# Nanobody variants against Streptococcus pneumoniae acyl carrier protein

Target, acyl carrier protein from S. pneumoniae serotype 4: MAVFEKVQEIIVEELGKDASEVTLESTFDDLDADSLDLFQVISEIEDAFDIQIEAENDLKTVGDLVAYVEEQAK

Starting nanobody: QVQLQESGGGLVQAGGSLRLSCTTSGFTSHKYVLSWFRQAPGEEREFVGEIIVLMGVTRYADSVKGRFTISRDNAKNTFYLQMNSLKTEDTAVYYCARAIEGNPDPNDLSAYDPWGQGTQVTVSS

Modelled complex:
Amino acid sequence: MAVFEKVQEIIVEELGKDASEVTLESTFDDLDADSLDLFQVISEIEDAFDIQIEAENDLKTVGDLVAYVEEQAK
Amino acid sequence: QVQLQESGGGLVQAGGSLRLSCTTSGFTSHKYVLSWFRQAPGEEREFVGEIIVLMGVTRYADSVKGRFTISRDNAKNTFYLQMNSLKTEDTAVYYCARAIEGNPDPNDLSAYDPWGQGTQVTVSS
């Protein structure tokens, strides 16, 4: 499964959104996520890709997160 | 070992702007909320706003929405509180604090550890 599709799946499940609401340009502000939701999303991504997420900058969009995961998981 | 230290407080005229800094050290977790609080004399500490670290999601108290902005520097060790359109009611000691549990209750100050020492902001008319 491509990184975006897996990240989208996790976000859809944890945040209760429709897949159509989760695009590379979506911000986590727009998705109305709280800190508990976001901590869980990060944990699920770390487990799914066997990585540790330690970004130097804010990961404001889904695309930012996908790009970060692609770099870390390769 | 985990420490927070505020700076940038001072005296400013109403309508003016001021930027506070919160310098972090000893943090090893990347899943946390960094929050700003303030306390006026004789009052309880009042939530000002927060940033959910890594994602950059911010939330603000209604009394400061549109006037205050929380951000983080590229080195990941300093958070800022940009305060614009300051009012005399904004006079307080400002604190930064960390919460590592999700959805911390800003009315439960024990949810936050550590706290900074505070920096005084005084807004004159």

Numbering is sequential along each chain, with no antibody scheme. Residues are the binder's unless labelled as the target's.

The site is a hydrophobic patch with acidic edges. Initially, Ile52, Met55 and Val57 of CDR2 together cover target Phe28, Leu38 and Ile42. Lys31 (CDR1) and Arg59 (CDR2) form salt bridges with target Glu46 and Asp32, respectively, while Asn103 (CDR3) hydrogen-bonds around target Ser35.

All structures and effects on binding are computed predictions, not measurements.

## Step 1: His30 to Leu and Met55 to Phe

Swapping in Leu30 and Phe55 is predicted to give a stronger binder than the start. His30 only grazes the target, whereas Leu30 lies along the target loop from Ala55 to Asp58. Phe55 sets a ring against target Phe28, Leu38 and Ile42, plausibly filling this patch better than flexible methionine. Either replacement could be responsible, and both carry forward as the best design so far.

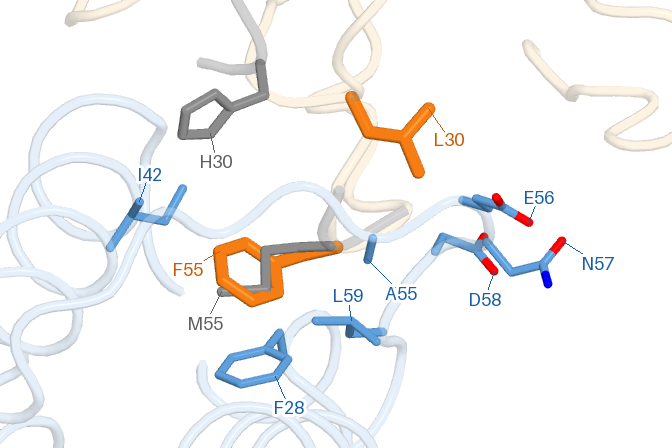
His30 to Leu and Met55 to Phe, with old side chains gray, new ones orange and target residues, including Phe28, Ile42 and Glu56, blue. Throughout, dashed lines are the polar contacts of just the one model drawn; only those that persist from model to model count as bonds in the text.

## Step 2: Gly102 to Pro

Gly102 to Pro leaves predicted affinity about level with the best design so far. A backbone hydrogen bond to target Ser35 gives way to contact with target Phe39, perhaps an even trade. Gly102 stays.

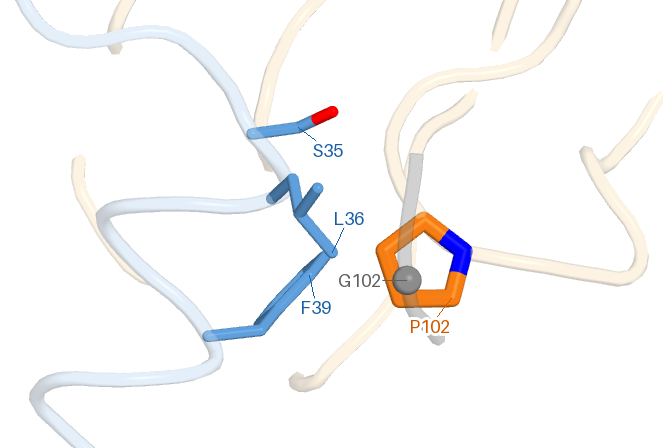
Gly102 to Pro beside target Ser35, Leu36 and Phe39.

## Step 3: Leu30 to Pro and Leu54 to Lys

With Leu30 to Pro and Leu54 to Lys, modelled engagement fades. Pro30 leaves the target's Ala55 to Asp58 loop for target Ile42 and Ile53. Lys54 keeps leucine's backbone hydrogen bond to target Leu59 but loses its contact with those two isoleucines. Either change could be costly, and neither is kept.

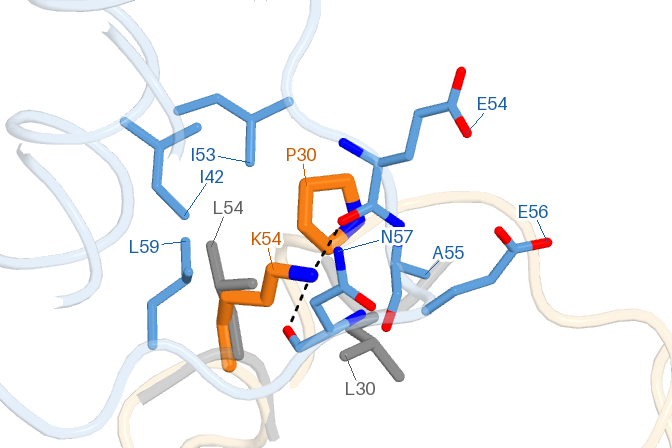
Leu30 to Pro and Leu54 to Lys near target Ile42, Ile53, Asn57 and Leu59.

## Step 4: Lys31 to Tyr and Leu54 to Gln

After Lys31 to Tyr and Leu54 to Gln, the complex is predicted to form far less readily. No reliable pose emerges. Plausible causes are the removal of the charge facing target Glu46 and the arrival of a polar amide among hydrophobic residues.

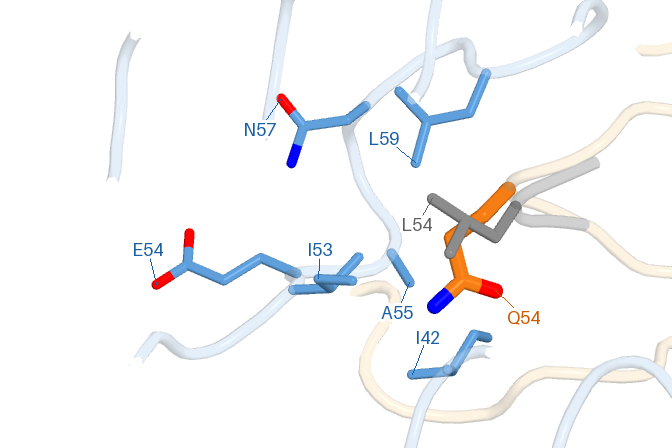
Leu54 to Gln near target Ile42, Ile53 and Leu59.

## Step 5: Lys31 to Val

With Lys31 to Val, affinity is expected to drop sharply. Short, uncharged valine cannot pair with target Glu46 and only brushes target Ala55. The pose shifts and Leu30 loses part of its loop contact, suggesting that the salt bridge helps position CDR1.

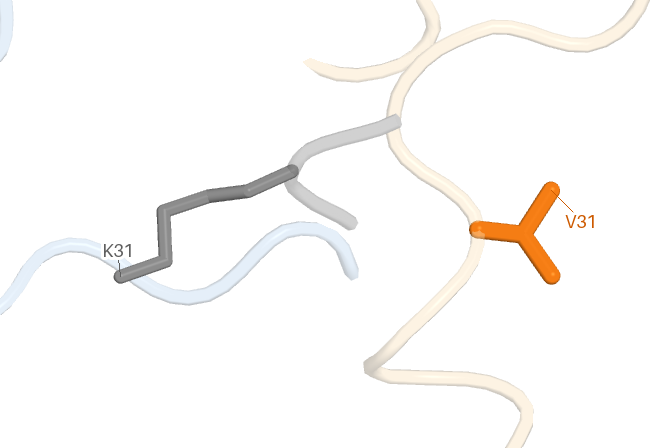
Lys31 to Val, with the old binder laid onto the new pose.

## Step 6: Val53 to Lys and Asn103 to Leu

Val53 to Lys with Asn103 to Leu is a predicted setback. Position 53 hardly reaches the target with either side chain. Asn103 hydrogen-bonds to target Ser35 and rests against target Leu36, while Leu103 finds no lasting contact. That may explain the decline, though neither replacement is tested alone.

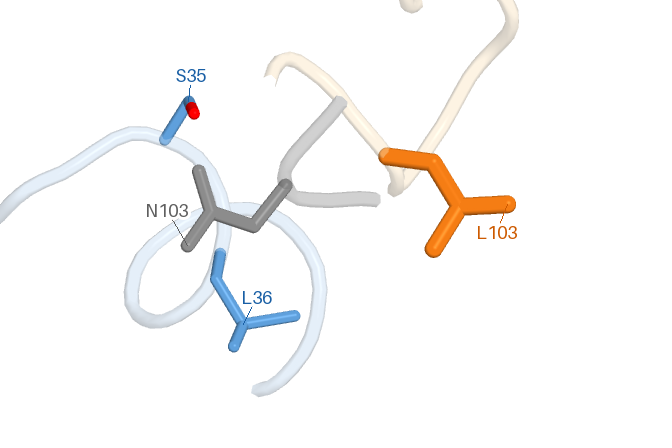
Asn103 to Leu beside target Ser35 and Leu36.

## Step 7: Gly102 to Met

Swapping Gly102 to Met is predicted to weaken binding. Like proline, methionine trades the backbone bond to target Ser35 for contact with target Phe39. The contacts do not explain why it fares worse than proline.

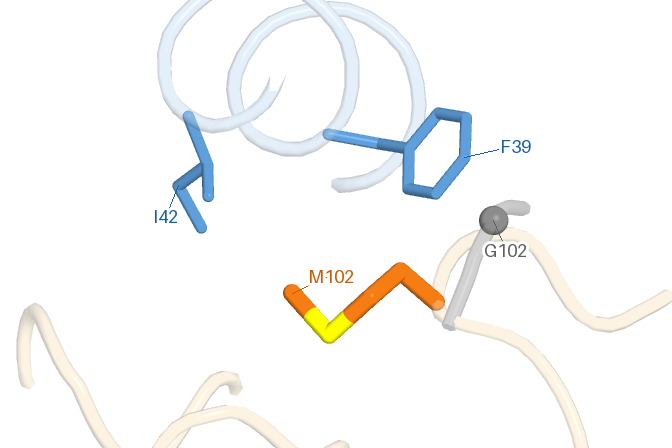
Gly102 to Met beside target Phe39 and Ile42.

## Step 8: Phe55 to Lys

Phe55 to Lys severely compromises predicted affinity, and the variant cannot be placed with confidence. Phenylalanine sits against target Phe28, Leu38 and Ile42, where lysine would presumably bury a charge without a partner.

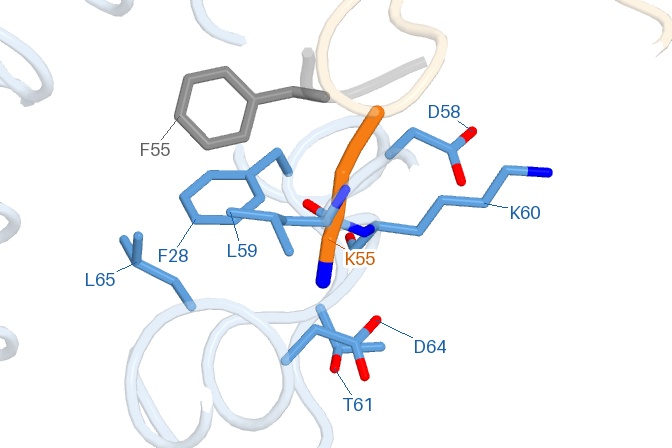
Phe55 to Lys, laid onto the earlier pose, near target Phe28, Leu59 and Leu65.

## Step 9: Val33 to Met and Phe55 to Tyr

With Val33 to Met and Phe55 to Tyr, modelled engagement falls steeply, leaving no dependable pose. Methionine may crowd target Phe39, which Val33 touches, or tyrosine's hydroxyl may suit the hydrophobic patch poorly. The two effects cannot be separated.

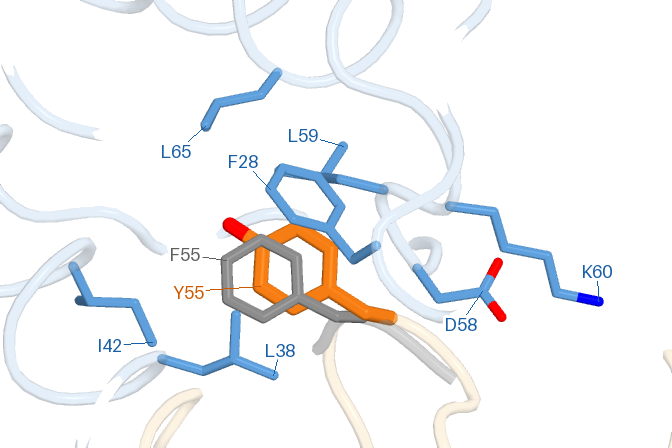
Phe55 to Tyr, laid onto the earlier pose, near target Phe28, Leu38 and Ile42.

## Step 10: Phe55 to Ile

After Phe55 to Ile, the complex is expected to form much less readily, and its geometry is uncertain. Hydrophobicity alone seems insufficient: a shorter, branched side chain probably cannot match the ring's fit against target Phe28, Leu38 and Ile42.

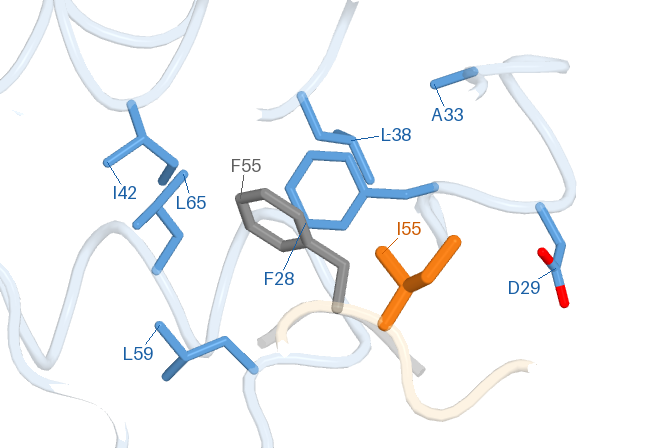
Phe55 to Ile among target Phe28, Leu38, Ile42 and Leu59.

## Step 11: Tyr32 to Asp and Asn103 to Gly

With Tyr32 to Asp and Asn103 to Gly, predicted affinity decreases greatly. Asp32 loses tyrosine's faint contact with target Phe39 and brings negative charge toward an acidic protein. Gly103 gives up the hydrogen bond to target Ser35 and merely skims the surface. Both may contribute.

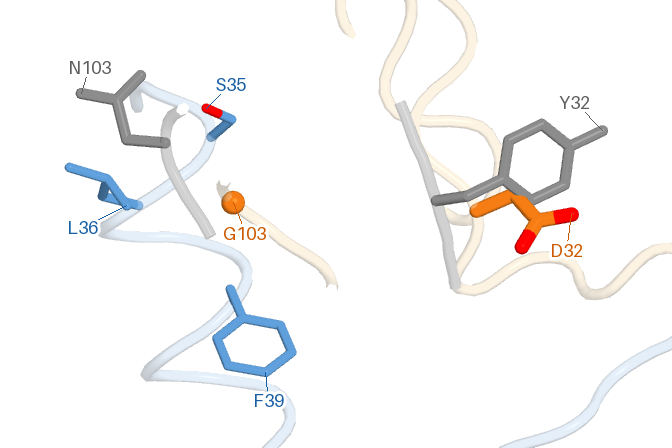
Tyr32 to Asp and Asn103 to Gly near target Ser35, Leu36 and Phe39.

## Step 12: Phe55 to Val

Phe55 to Val is a large predicted setback. Valine still meets target Phe28 and Leu38 and adds target Leu59, but no longer reaches target Ile42. It probably leaves the space underfilled despite touching similar neighbours.

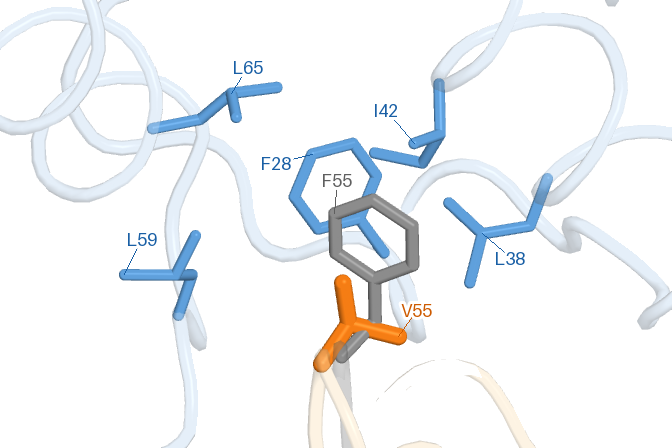
Phe55 to Val among target Phe28, Leu38, Ile42 and Leu59.

## Step 13: Leu54 to Phe and Gly56 to Thr

Swapping in Phe54 and Thr56 is predicted to give a far weaker binder, with no trustworthy pose. A ring may be too bulky for leucine's place against target Ile42, Ile53 and Leu59. Alternatively, CDR2 may need the backbone freedom of Gly56, which itself scarcely contacts the target.

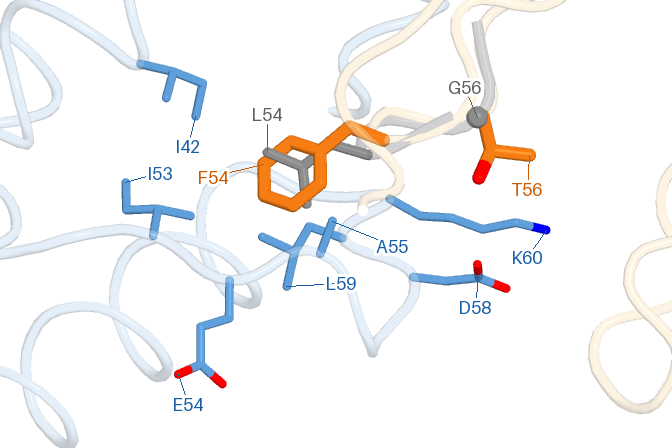
Leu54 to Phe and Gly56 to Thr near target Ile42, Ile53, Asp58 and Leu59.

## Step 14: Leu30 to Arg

Leu30 to Arg leaves predicted affinity about unchanged. Arginine follows the same loop as leucine, adding a salt bridge with target Asp58 and a hydrogen bond to the backbone of target Ala55. Such bonds compete with water, which may explain the lack of gain. Leu30 stays.

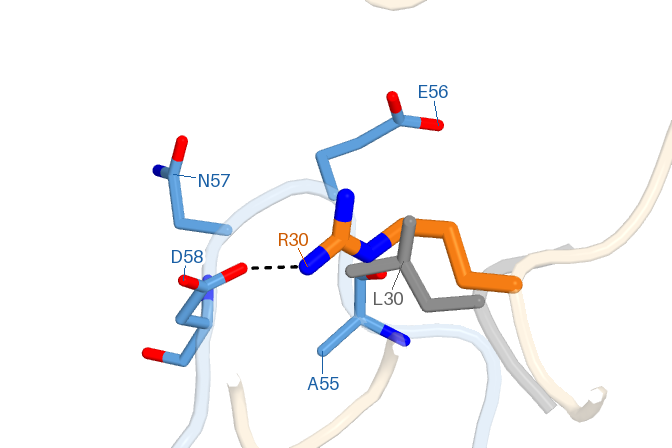
Leu30 to Arg along target Ala55, Glu56, Asn57 and Asp58.

## Step 15: Tyr32 to Leu and Arg59 to Phe

With Tyr32 to Leu and Arg59 to Phe, modelled engagement weakens. Before and after, position 32 only grazes target Phe39 and position 59 holds no stable contact, so local contacts explain little. Losses elsewhere, including Leu54's contact with target Ile53, may matter.

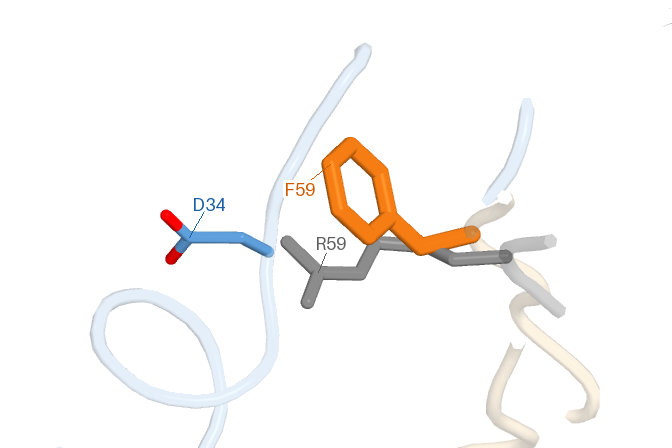
Arg59 to Phe near target Asp34.

## Step 16: Lys31 to Tyr

After Lys31 to Tyr alone, the complex is predicted to form far less readily, with no settled pose. This replacement is therefore enough for a loss like that in step 4. As with valine, the likely cause is the missing salt bridge to target Glu46.

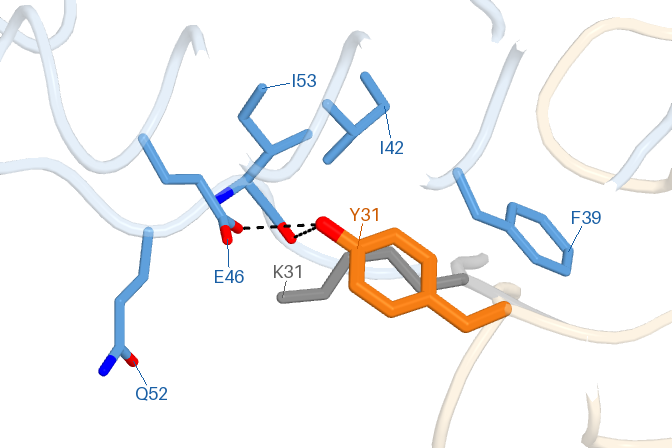
Lys31 to Tyr near target Phe39, Ile42 and Glu46.

## Step 17: Asn103 to Val

With Asn103 to Val, affinity is expected to rise greatly over the best design so far, and the replacement is kept. Valine bonds to target Ser35 through its backbone, where asparagine uses its side chain. Elsewhere, Phe55 reaches target Leu59, the Thr58 backbone bonds to target Asp29, and Arg59 pairs with target Asp32. Compact, branched valine may shape CDR3 so that CDR2 seats better.

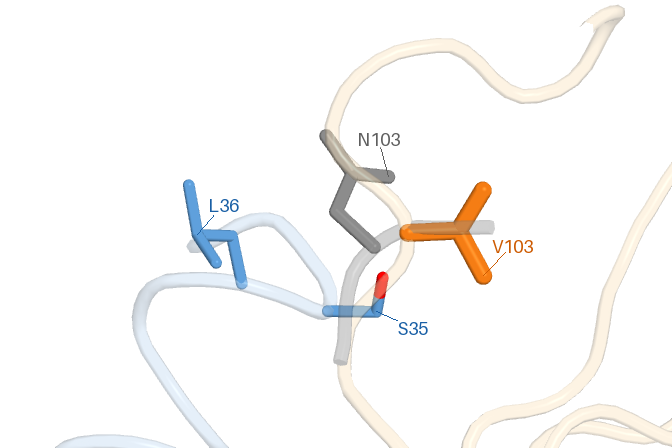
Asn103 to Val beside target Ser35 and Leu36.

## His30 to Leu, Met55 to Phe and Asn103 to Val together

The best design overall carries these three replacements and is predicted to bind far better than the start, with a confidently modelled interface.

Final sequence: QVQLQESGGGLVQAGGSLRLSCTTSGFTSLKYVLSWFRQAPGEEREFVGEIIVLFGVTRYADSVKGRFTISRDNAKNTFYLQMNSLKTEDTAVYYCARAIEGVPDPNDLSAYDPWGQGTQVTVSS

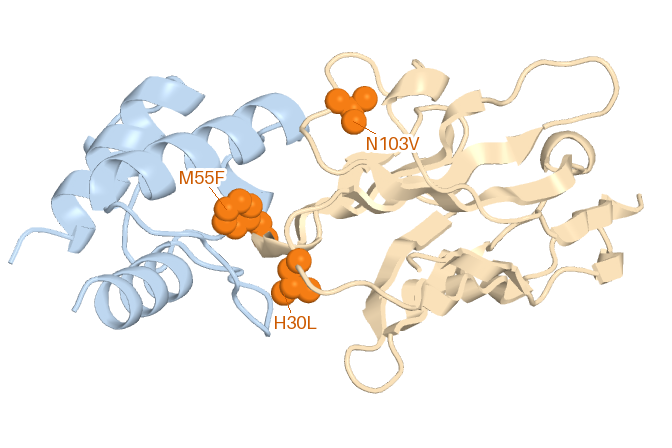
The final complex, with the target pale blue, the binder pale orange, and Leu30, Phe55 and Val103 as orange spheres.

## What this target wants from a binder

The predictions favor a hydrophobic CDR2 centred on Phe55, against target Phe28, Leu38, Ile42 and Leu59, and flanked by aliphatic Ile52, Leu54 and Val57. At the acidic edges they favor positive charge, with Lys31 facing target Glu46 and Arg59 facing target Asp32. Valine is preferred at 103, beside target Ser35. Position 30 accepts leucine or arginine, and position 102 glycine or proline.

They disfavor lysine, isoleucine or valine at 55, valine or tyrosine at 31, and methionine at 102. Tyrosine at 55, leucine or glycine at 103, and replacements of Tyr32, Leu54 or Arg59 also look risky, although that evidence comes only from paired changes.